Engineer: A tryptophan stands out on the surface of our target, bacterial alkyl hydroperoxide reductase E, and a 69-residue minibinder sits around it.

The target sequence is: MVKVGDKAPDFVLKGHDDKEYKLSDYKGKNVVLVFYPLDFSPVCTNEHACFVDALKTFEGLNAQIFGISVDSTWTHKAFAEKMNISYPLLADFHPKGEVGKKYGVYLEDKGIHNRVTIIVDKEGIVRYVEEHGIPNVPDVNKIAKVLEELK

The starting binder is: DEDEEYRREFREMLRYLMEYLERRKDNPKVRKVIPFFEEILEIIDENPDLNEEEILRLKDQIQAMLMKI

Co-folded model of the target and the binder:
Amino acid sequence: MVKVGDKAPDFVLKGHDDKEYKLSDYKGKNVVLVFYPLDFSPVCTNEHACFVDALKTFEGLNAQIFGISVDSTWTHKAFAEKMNISYPLLADFHPKGEVGKKYGVYLEDKGIHNRVTIIVDKEGIVRYVEEHGIPNVPDVNKIAKVLEELK
Amino acid sequence: DEDEEYRREFREMLRYLMEYLERRKDNPKVRKVIPFFEEILEIIDENPDLNEEEILRLKDQIQAMLMKI
Repeated sequence: MVKVGDKAPDFVLKGHDDKEYKLSDYKGKNVVLVFYPLDFSPVCTNEHACFVDALKTFEGLNAQIFGISVDSTWTHKAFAEKMNISYPLLADFHPKGEVGKKYGVYLEDKGIHNRVTIIVDKEGIVRYVEEHGIPNVPDVNKIAKVLEELK
Repeated sequence: DEDEEYRREFREMLRYLMEYLERRKDNPKVRKVIPFFEEILEIIDENPDLNEEEILRLKDQIQAMLMKI
């Protein structure tokens, strides 16, 4: 798994809006990578509800949020519509979990991502890694505090 | 009970996905996959004792079909 101080592995993934998102294009902003198991699971639903509620706070802290799961863009579109999610949900769909493998968050035996929050700073360096585990929702207030320190 | 939770989550995911796709039937690739997803939902409804492994296999079929669109 990536560690604090590592250069964040670059990637290009399609979001639920059908746009391509390249991590290295976001240098100059702090990036919150929200790796999660699957759209529509109850824990993932609660997690994204918390991020939806905190979105304006993160934007005020010069942060970009990406949700990343192995779901296709079609499932992401349905989930984003249900949850009113405006930040991109990225499809680590084909090859399945390729980005999650680079970050060390893909669970081979289950074929899904673990629940892990990673913050990449303005220079593309990993500054925060928290492995929550599948059943545990992240603390968005803790994440906001980290972003305040990096602002 | 764990198995029942997996079945409920999967049924709900599939129901929301199908509602979304039903509104996009003007895309012929979307139109082609809807009958397969309807069949999978029917399997879930007719087999209330499906376990996690059987649910995961159905999820894999959905993902394979979504790769085509």

How do they meet?

Analyst: Nothing here is measured in a lab: structures and outcomes alike are computed. The tryptophan is the target's W74. Against it lie the binder's L17, Y20 and L21 from helix 1, V30 from helix 2, L66 from helix 3 and the terminal I69. Helix 1 also reaches the target's F40, P42, E81 and K82, while helix 3 meets the target loop carrying F93 and H94. Each step changes the best binder so far, which we call the reference, and is compared with it.

Engineer: Sort M to V at position 13 into a bin: stronger binder, weaker binder or no change.

Analyst: Weaker binder, by prediction. M13, in helix 1, rests against the target's F40, and with valine there the binder cannot be placed reliably. Valine is shorter and less suited to a helix, so either reach or helix stability may suffer. M13 stays.

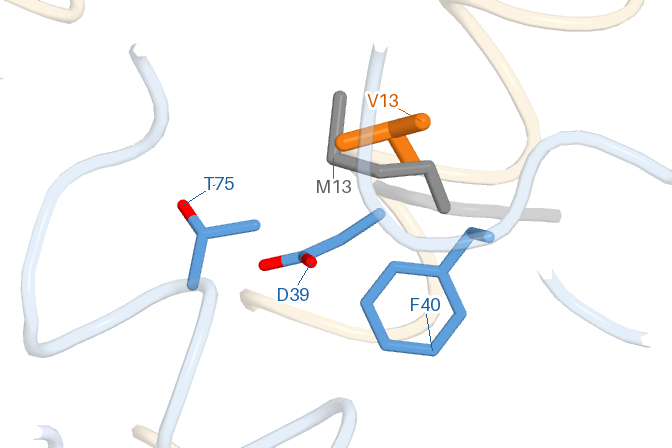
M to V at binder position 13, with the old side chain in gray, the new one in orange and target residues D39, F40 and T75 in blue. Here and below, any dashes link polar atoms that lie close in one sampled model; only those that persist from model to model count as bonds in the text.

Engineer: What does I to L at position 62 do to affinity?

Analyst: It raises the predicted affinity. Neither residue keeps a contact with the target from this spot in helix 3, though a salt bridge appears between the binder's R24 and the target's E81. Leucine favors helices more than isoleucine does, so the benefit may come through the binder's own fold. This becomes the reference.

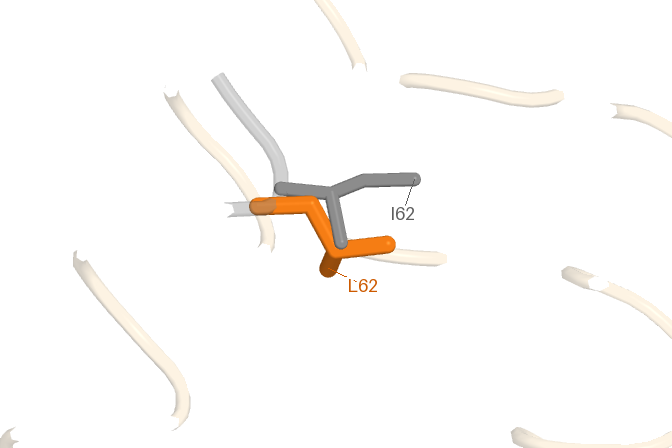
I to L at binder position 62, with no target residue near enough to draw.

Engineer: Tell me whether Q to N at position 63 gains or loses affinity.

Analyst: It is predicted to gain. Q63, in helix 3, hydrogen-bonds to the target's D71, S72 and T75 and touches F93. Asparagine offers the same amide on a shorter arm, and in this model it keeps only the F93 contact, so the contacts don't explain the gain. N63 is carried forward.

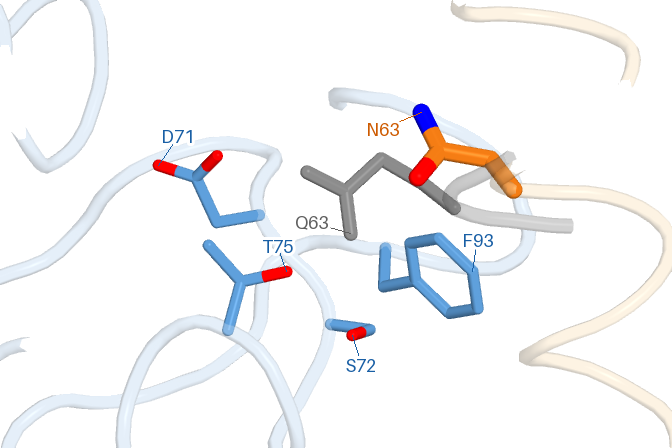
Q to N at binder position 63, beside target residues D71, S72, T75 and F93.

Engineer: Would Y to M at position 16 make it bind any differently from the reference?

Analyst: Yes, more weakly, as modelled. Y16, in helix 1, lies against the target's F40 and K82. Methionine keeps both and adds A78 and E81, but the binder's Y20 and R23 lose the target's E81, and its V30 leaves W74. Those losses may outweigh new contacts near the start of the helix. Y16 stays.

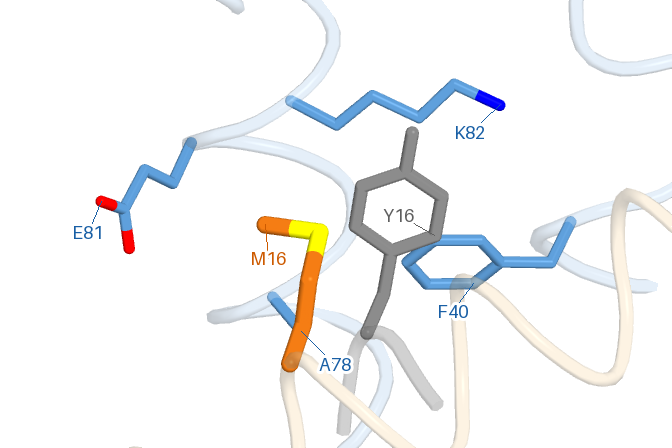
Y to M at binder position 16, beside target residues F40, A78, E81 and K82.

Engineer: Is the variant with L to G at position 17 predicted to be the better binder?

Analyst: No, predicted far worse. L17, in helix 1, presses on the target's W74, whereas glycine only grazes A78. The binder's Y20 and I69 also lose W74, though K29 and V33 now meet it. Glycine probably leaves a hole in the hydrophobic cluster and loosens the helix. The reference keeps L17.

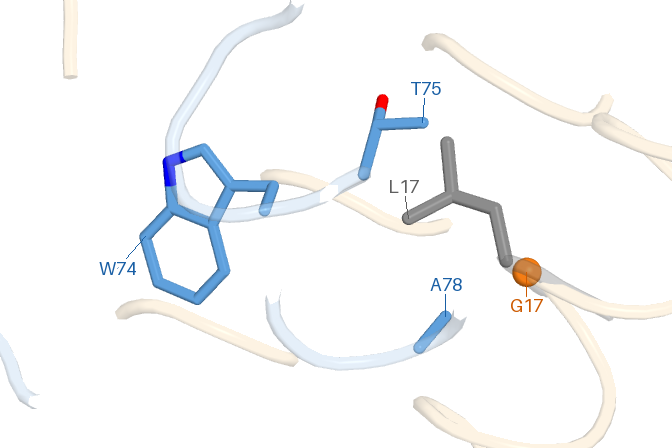
L to G at binder position 17, beside target residues W74, T75 and A78.

Engineer: Verdict on Y to E at position 6, E to R at position 19 and M to E at position 67, together?

Analyst: Beneficial, by prediction. Positions 6 and 19, in helix 1, have no lasting target contact before or after. In helix 3, E67 keeps methionine's contacts with the target's F93 and H94, touches S72 as the binder's L66 leaves it, and hydrogen-bonds to H94 and the backbone of T73. A carboxylate plausibly suits this polar patch, but this step can't assign the credit. All three substitutions enter the reference.

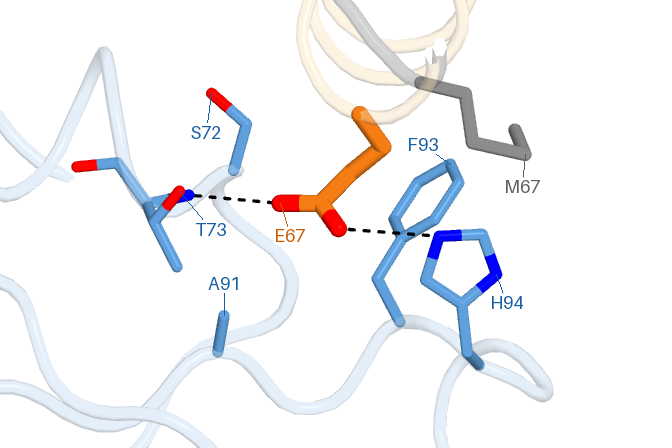
M to E at binder position 67, beside target residues S72, T73, A91, F93 and H94.

Engineer: Which bin for Y to T at position 16: stronger, weaker or no change?

Analyst: Much weaker, as computed. In the current reference, Y16 covers the target's F40, A78 and K82 and hydrogen-bonds to E81. Threonine reaches only F40, and the bond from the binder's E67 to the target's H94 also disappears. A small branched residue seems unable to span this surface, so Y16 remains.

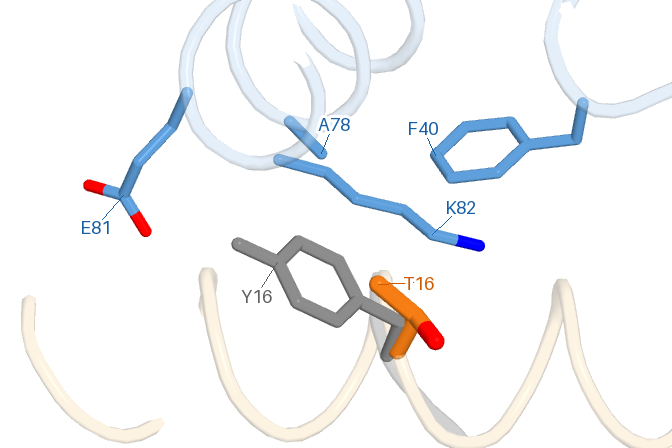
Y to T at binder position 16, beside target residues F40, A78, E81 and K82.

Engineer: What does V to A at position 33 do to affinity?

Analyst: It lowers the expected affinity. Neither residue holds on to the target from this position in helix 2, so the contacts offer no explanation. Valine may help the binder's helices fit together, and it stays.

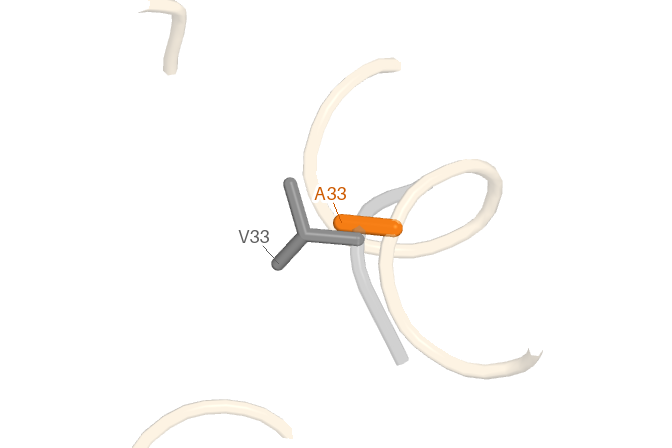
V to A at binder position 33, with no target residue near enough to draw.

Engineer: Does E to R at position 67 gain or lose affinity?

Analyst: Neither; predicted affinity is about the same. Arginine gives up glutamate's hydrogen bonds but still lies along the target's F93 and H94, while contacts elsewhere come and go. That suggests a negative charge isn't essential here. The reference keeps E67.

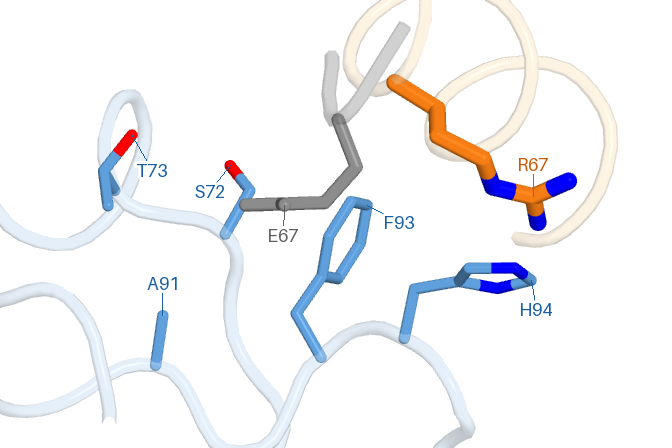
E to R at binder position 67, beside target residues S72, T73, A91, F93 and H94.

Engineer: Would M to F at position 13 change how it binds?

Analyst: Yes, it is predicted to bind more weakly. Phenylalanine keeps methionine's contact with the target's F40 and adds T75, so lost contacts aren't the cause. Since valine also fares worse, the position may prefer a flexible, unbranched chain. M13 is retained.

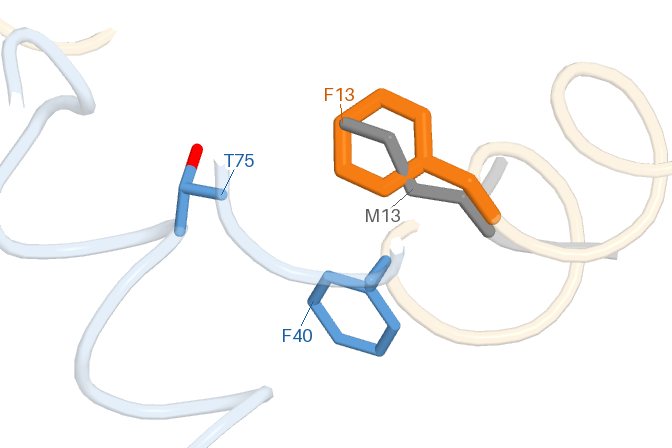
M to F at binder position 13, beside target residues F40 and T75.

Engineer: Is L to E at position 17 predicted to give the better binder?

Analyst: No, predicted far worse. In this reference L17 sits against the target's T75, and with glutamate no dependable arrangement of the complex emerges. Burying a charge there is probably costly, which, alongside the glycine result, points to a need for nonpolar bulk. L17 stays.

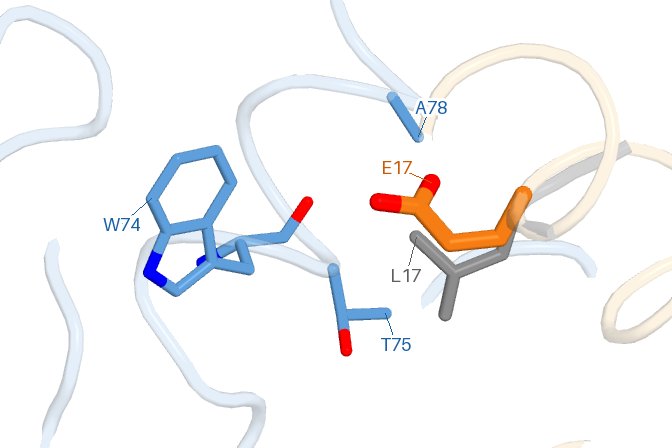
L to E at binder position 17, laid onto the earlier design's pose beside target residues W74, T75 and A78.

Engineer: Verdict on Y to T at position 16, Y to L at position 20 and F to I at position 37?

Analyst: Strongly detrimental, as modelled. Of the tyrosine's target partners, T16 keeps only A78. Y20 spans the target's W74, K77, A78 and E81, and leucine drops E81. Position 37, in helix 2, has no regular target contact either way. T16 is very damaging alone, so it could account for this result. None is kept.

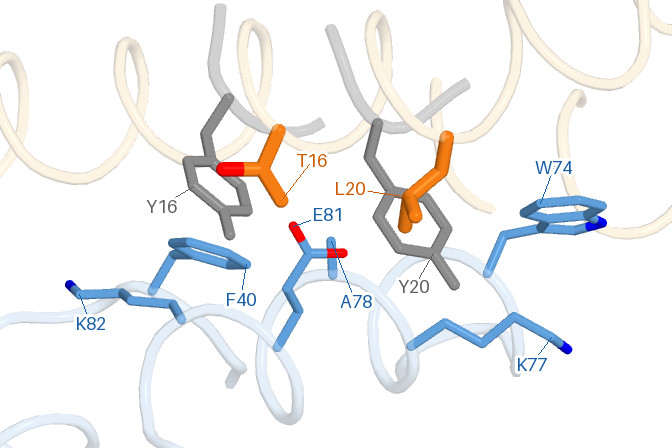
Y to L at binder position 20 and Y to T at position 16, beside target residues F40, W74, K77, A78, E81 and K82.

Engineer: Sort this set as stronger, weaker or no change: L to F at position 17, Y to E at position 20 and R to P at position 24.

Analyst: Far weaker, by prediction. In the reference, L17 meets the target's T75, Y20 lies along the helix bearing W74, and R24 just brushes W74 and E81. The variant has no trustworthy placement. Extra bulk, a new charge or a proline in helix 1 could each be responsible. The reference is unchanged.

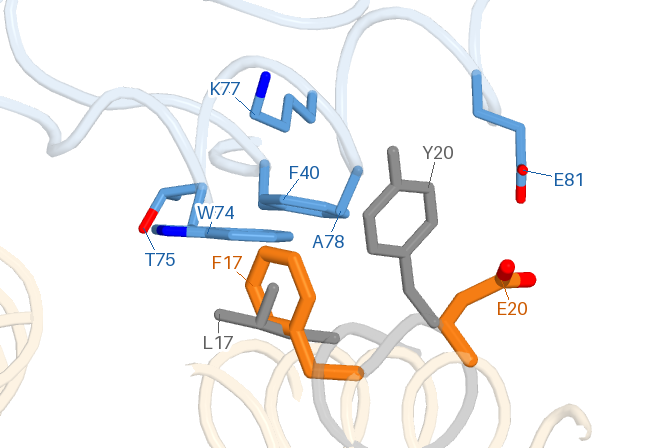
L to F at binder position 17 and Y to E at position 20, laid onto the earlier design's pose near target residues W74, T75, A78 and E81.

Engineer: What does E to A at position 67 do to affinity?

Analyst: It lowers the computed affinity. Alanine still touches the target's F93 but loses S72, H94 and the hydrogen bonds. Since arginine is tolerated, the position seems to favor a long polar side chain that reaches H94. E67 stays.

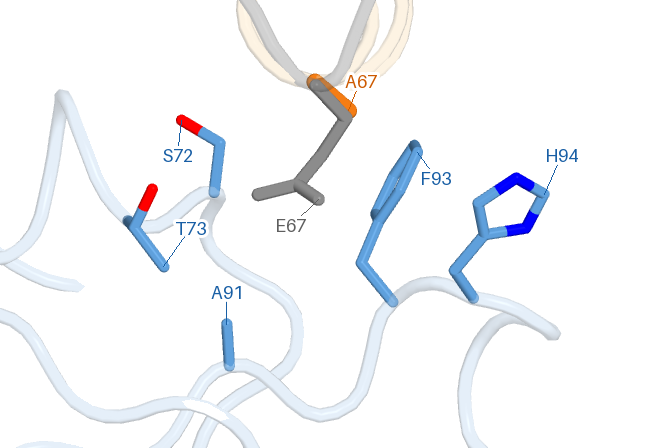
E to A at binder position 67, beside target residues S72, T73, A91, F93 and H94.

Engineer: Tell me whether L to P at position 66 gains or loses affinity.

Analyst: It is predicted to lose a great deal. L66 leans on the target's W74, and with proline the binder's position becomes uncertain. Proline lacks the backbone NH that a helix uses, so it probably distorts the end of helix 3 as well as removing leucine's bulk. L66 remains.

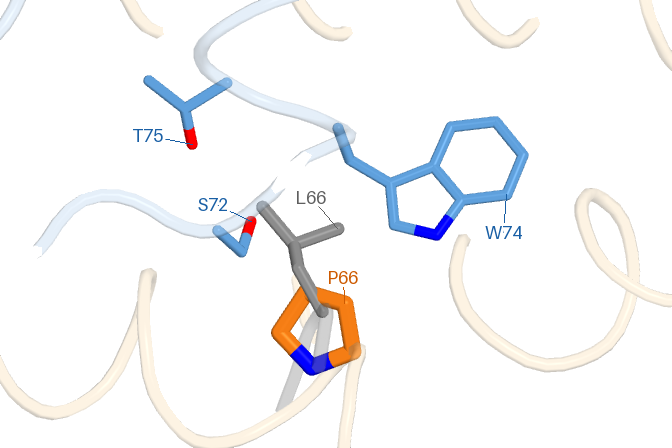
L to P at binder position 66, beside target residues S72, W74 and T75.

Engineer: Would E to M at position 9, Y to L at position 20 and D to F at position 60 make it bind any differently?

Analyst: No, essentially no differently in the prediction. In helix 1, M9 adds the target's F40, S41 and T45 to glutamate's contact with P42. L20 keeps W74 and K77 but loses A78 and E81. In helix 3, F60 trades a salt bridge with the target's K96 for wider packing across K96, G111 and I112. Gains and losses may cancel, though their separate effects are unknown. None is carried forward.

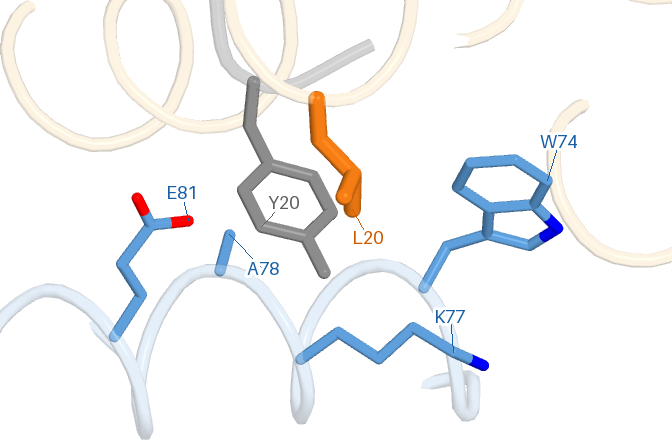
Y to L at binder position 20, beside target residues W74, K77, A78 and E81.

Engineer: Is Y to E at position 20, alone, predicted to be better?

Analyst: No, predicted far worse. Glutamate still touches the target's W74, K77 and A78, but it puts a negative charge near E81, which also loses its hydrogen bond from the binder's Y16. Repulsion and the loss of nonpolar surface are the likely causes. Y20 stays.

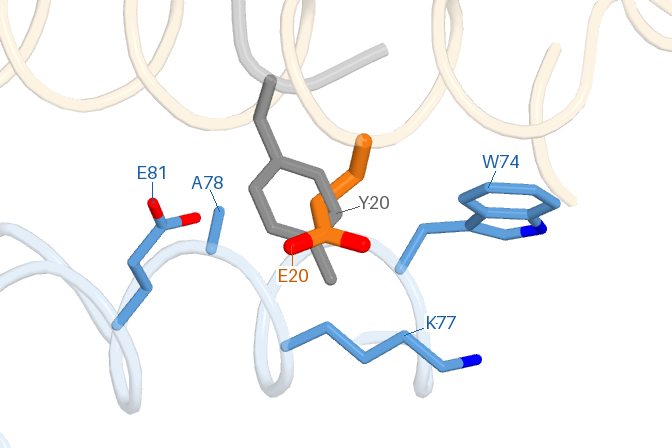
Y to E at binder position 20, beside target residues W74, K77, A78 and E81.

Engineer: Which design comes out best overall?

Analyst: The one carrying E6, R19, L62, N63 and E67, which is predicted to bind far better than the start. Its interface is modelled with confidence, and there N63 does hydrogen-bond to the target's D71, S72 and T75, unlike in the model where it first appears.

Its sequence is: DEDEEERREFREMLRYLMRYLERRKDNPKVRKVIPFFEEILEIIDENPDLNEEEILRLKDQLNAMLEKI

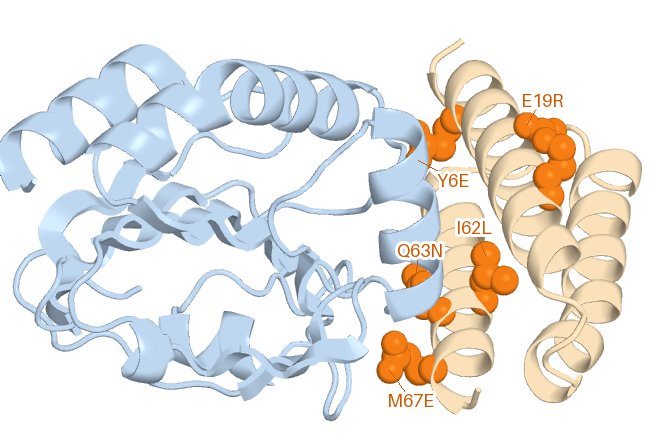
The whole final complex, with the target in pale blue, the binder in pale orange and the side chains that differ from the start as orange spheres.

Engineer: So what does this target want from a binder?

Analyst: The predictions favor a hydrophobic cradle for the target's W74 and T75, built from the binder's L17, Y20, L21, V30, L66 and I69. They favor a flexible methionine at position 13 against the target's F40, and a tyrosine at 16 spanning from F40 to E81, which also pairs with the binder's R23. On helix 3 they prefer a short amide at 63 near the target's D71 and S72, and a long polar side chain of either charge at 67 beside F93 and H94. Away from the interface, they prefer leucine to isoleucine at 62 and valine to alanine at 33. They argue against shrinking positions 16, 17 or 67, placing an acid at 17 or 20, and putting proline at 66.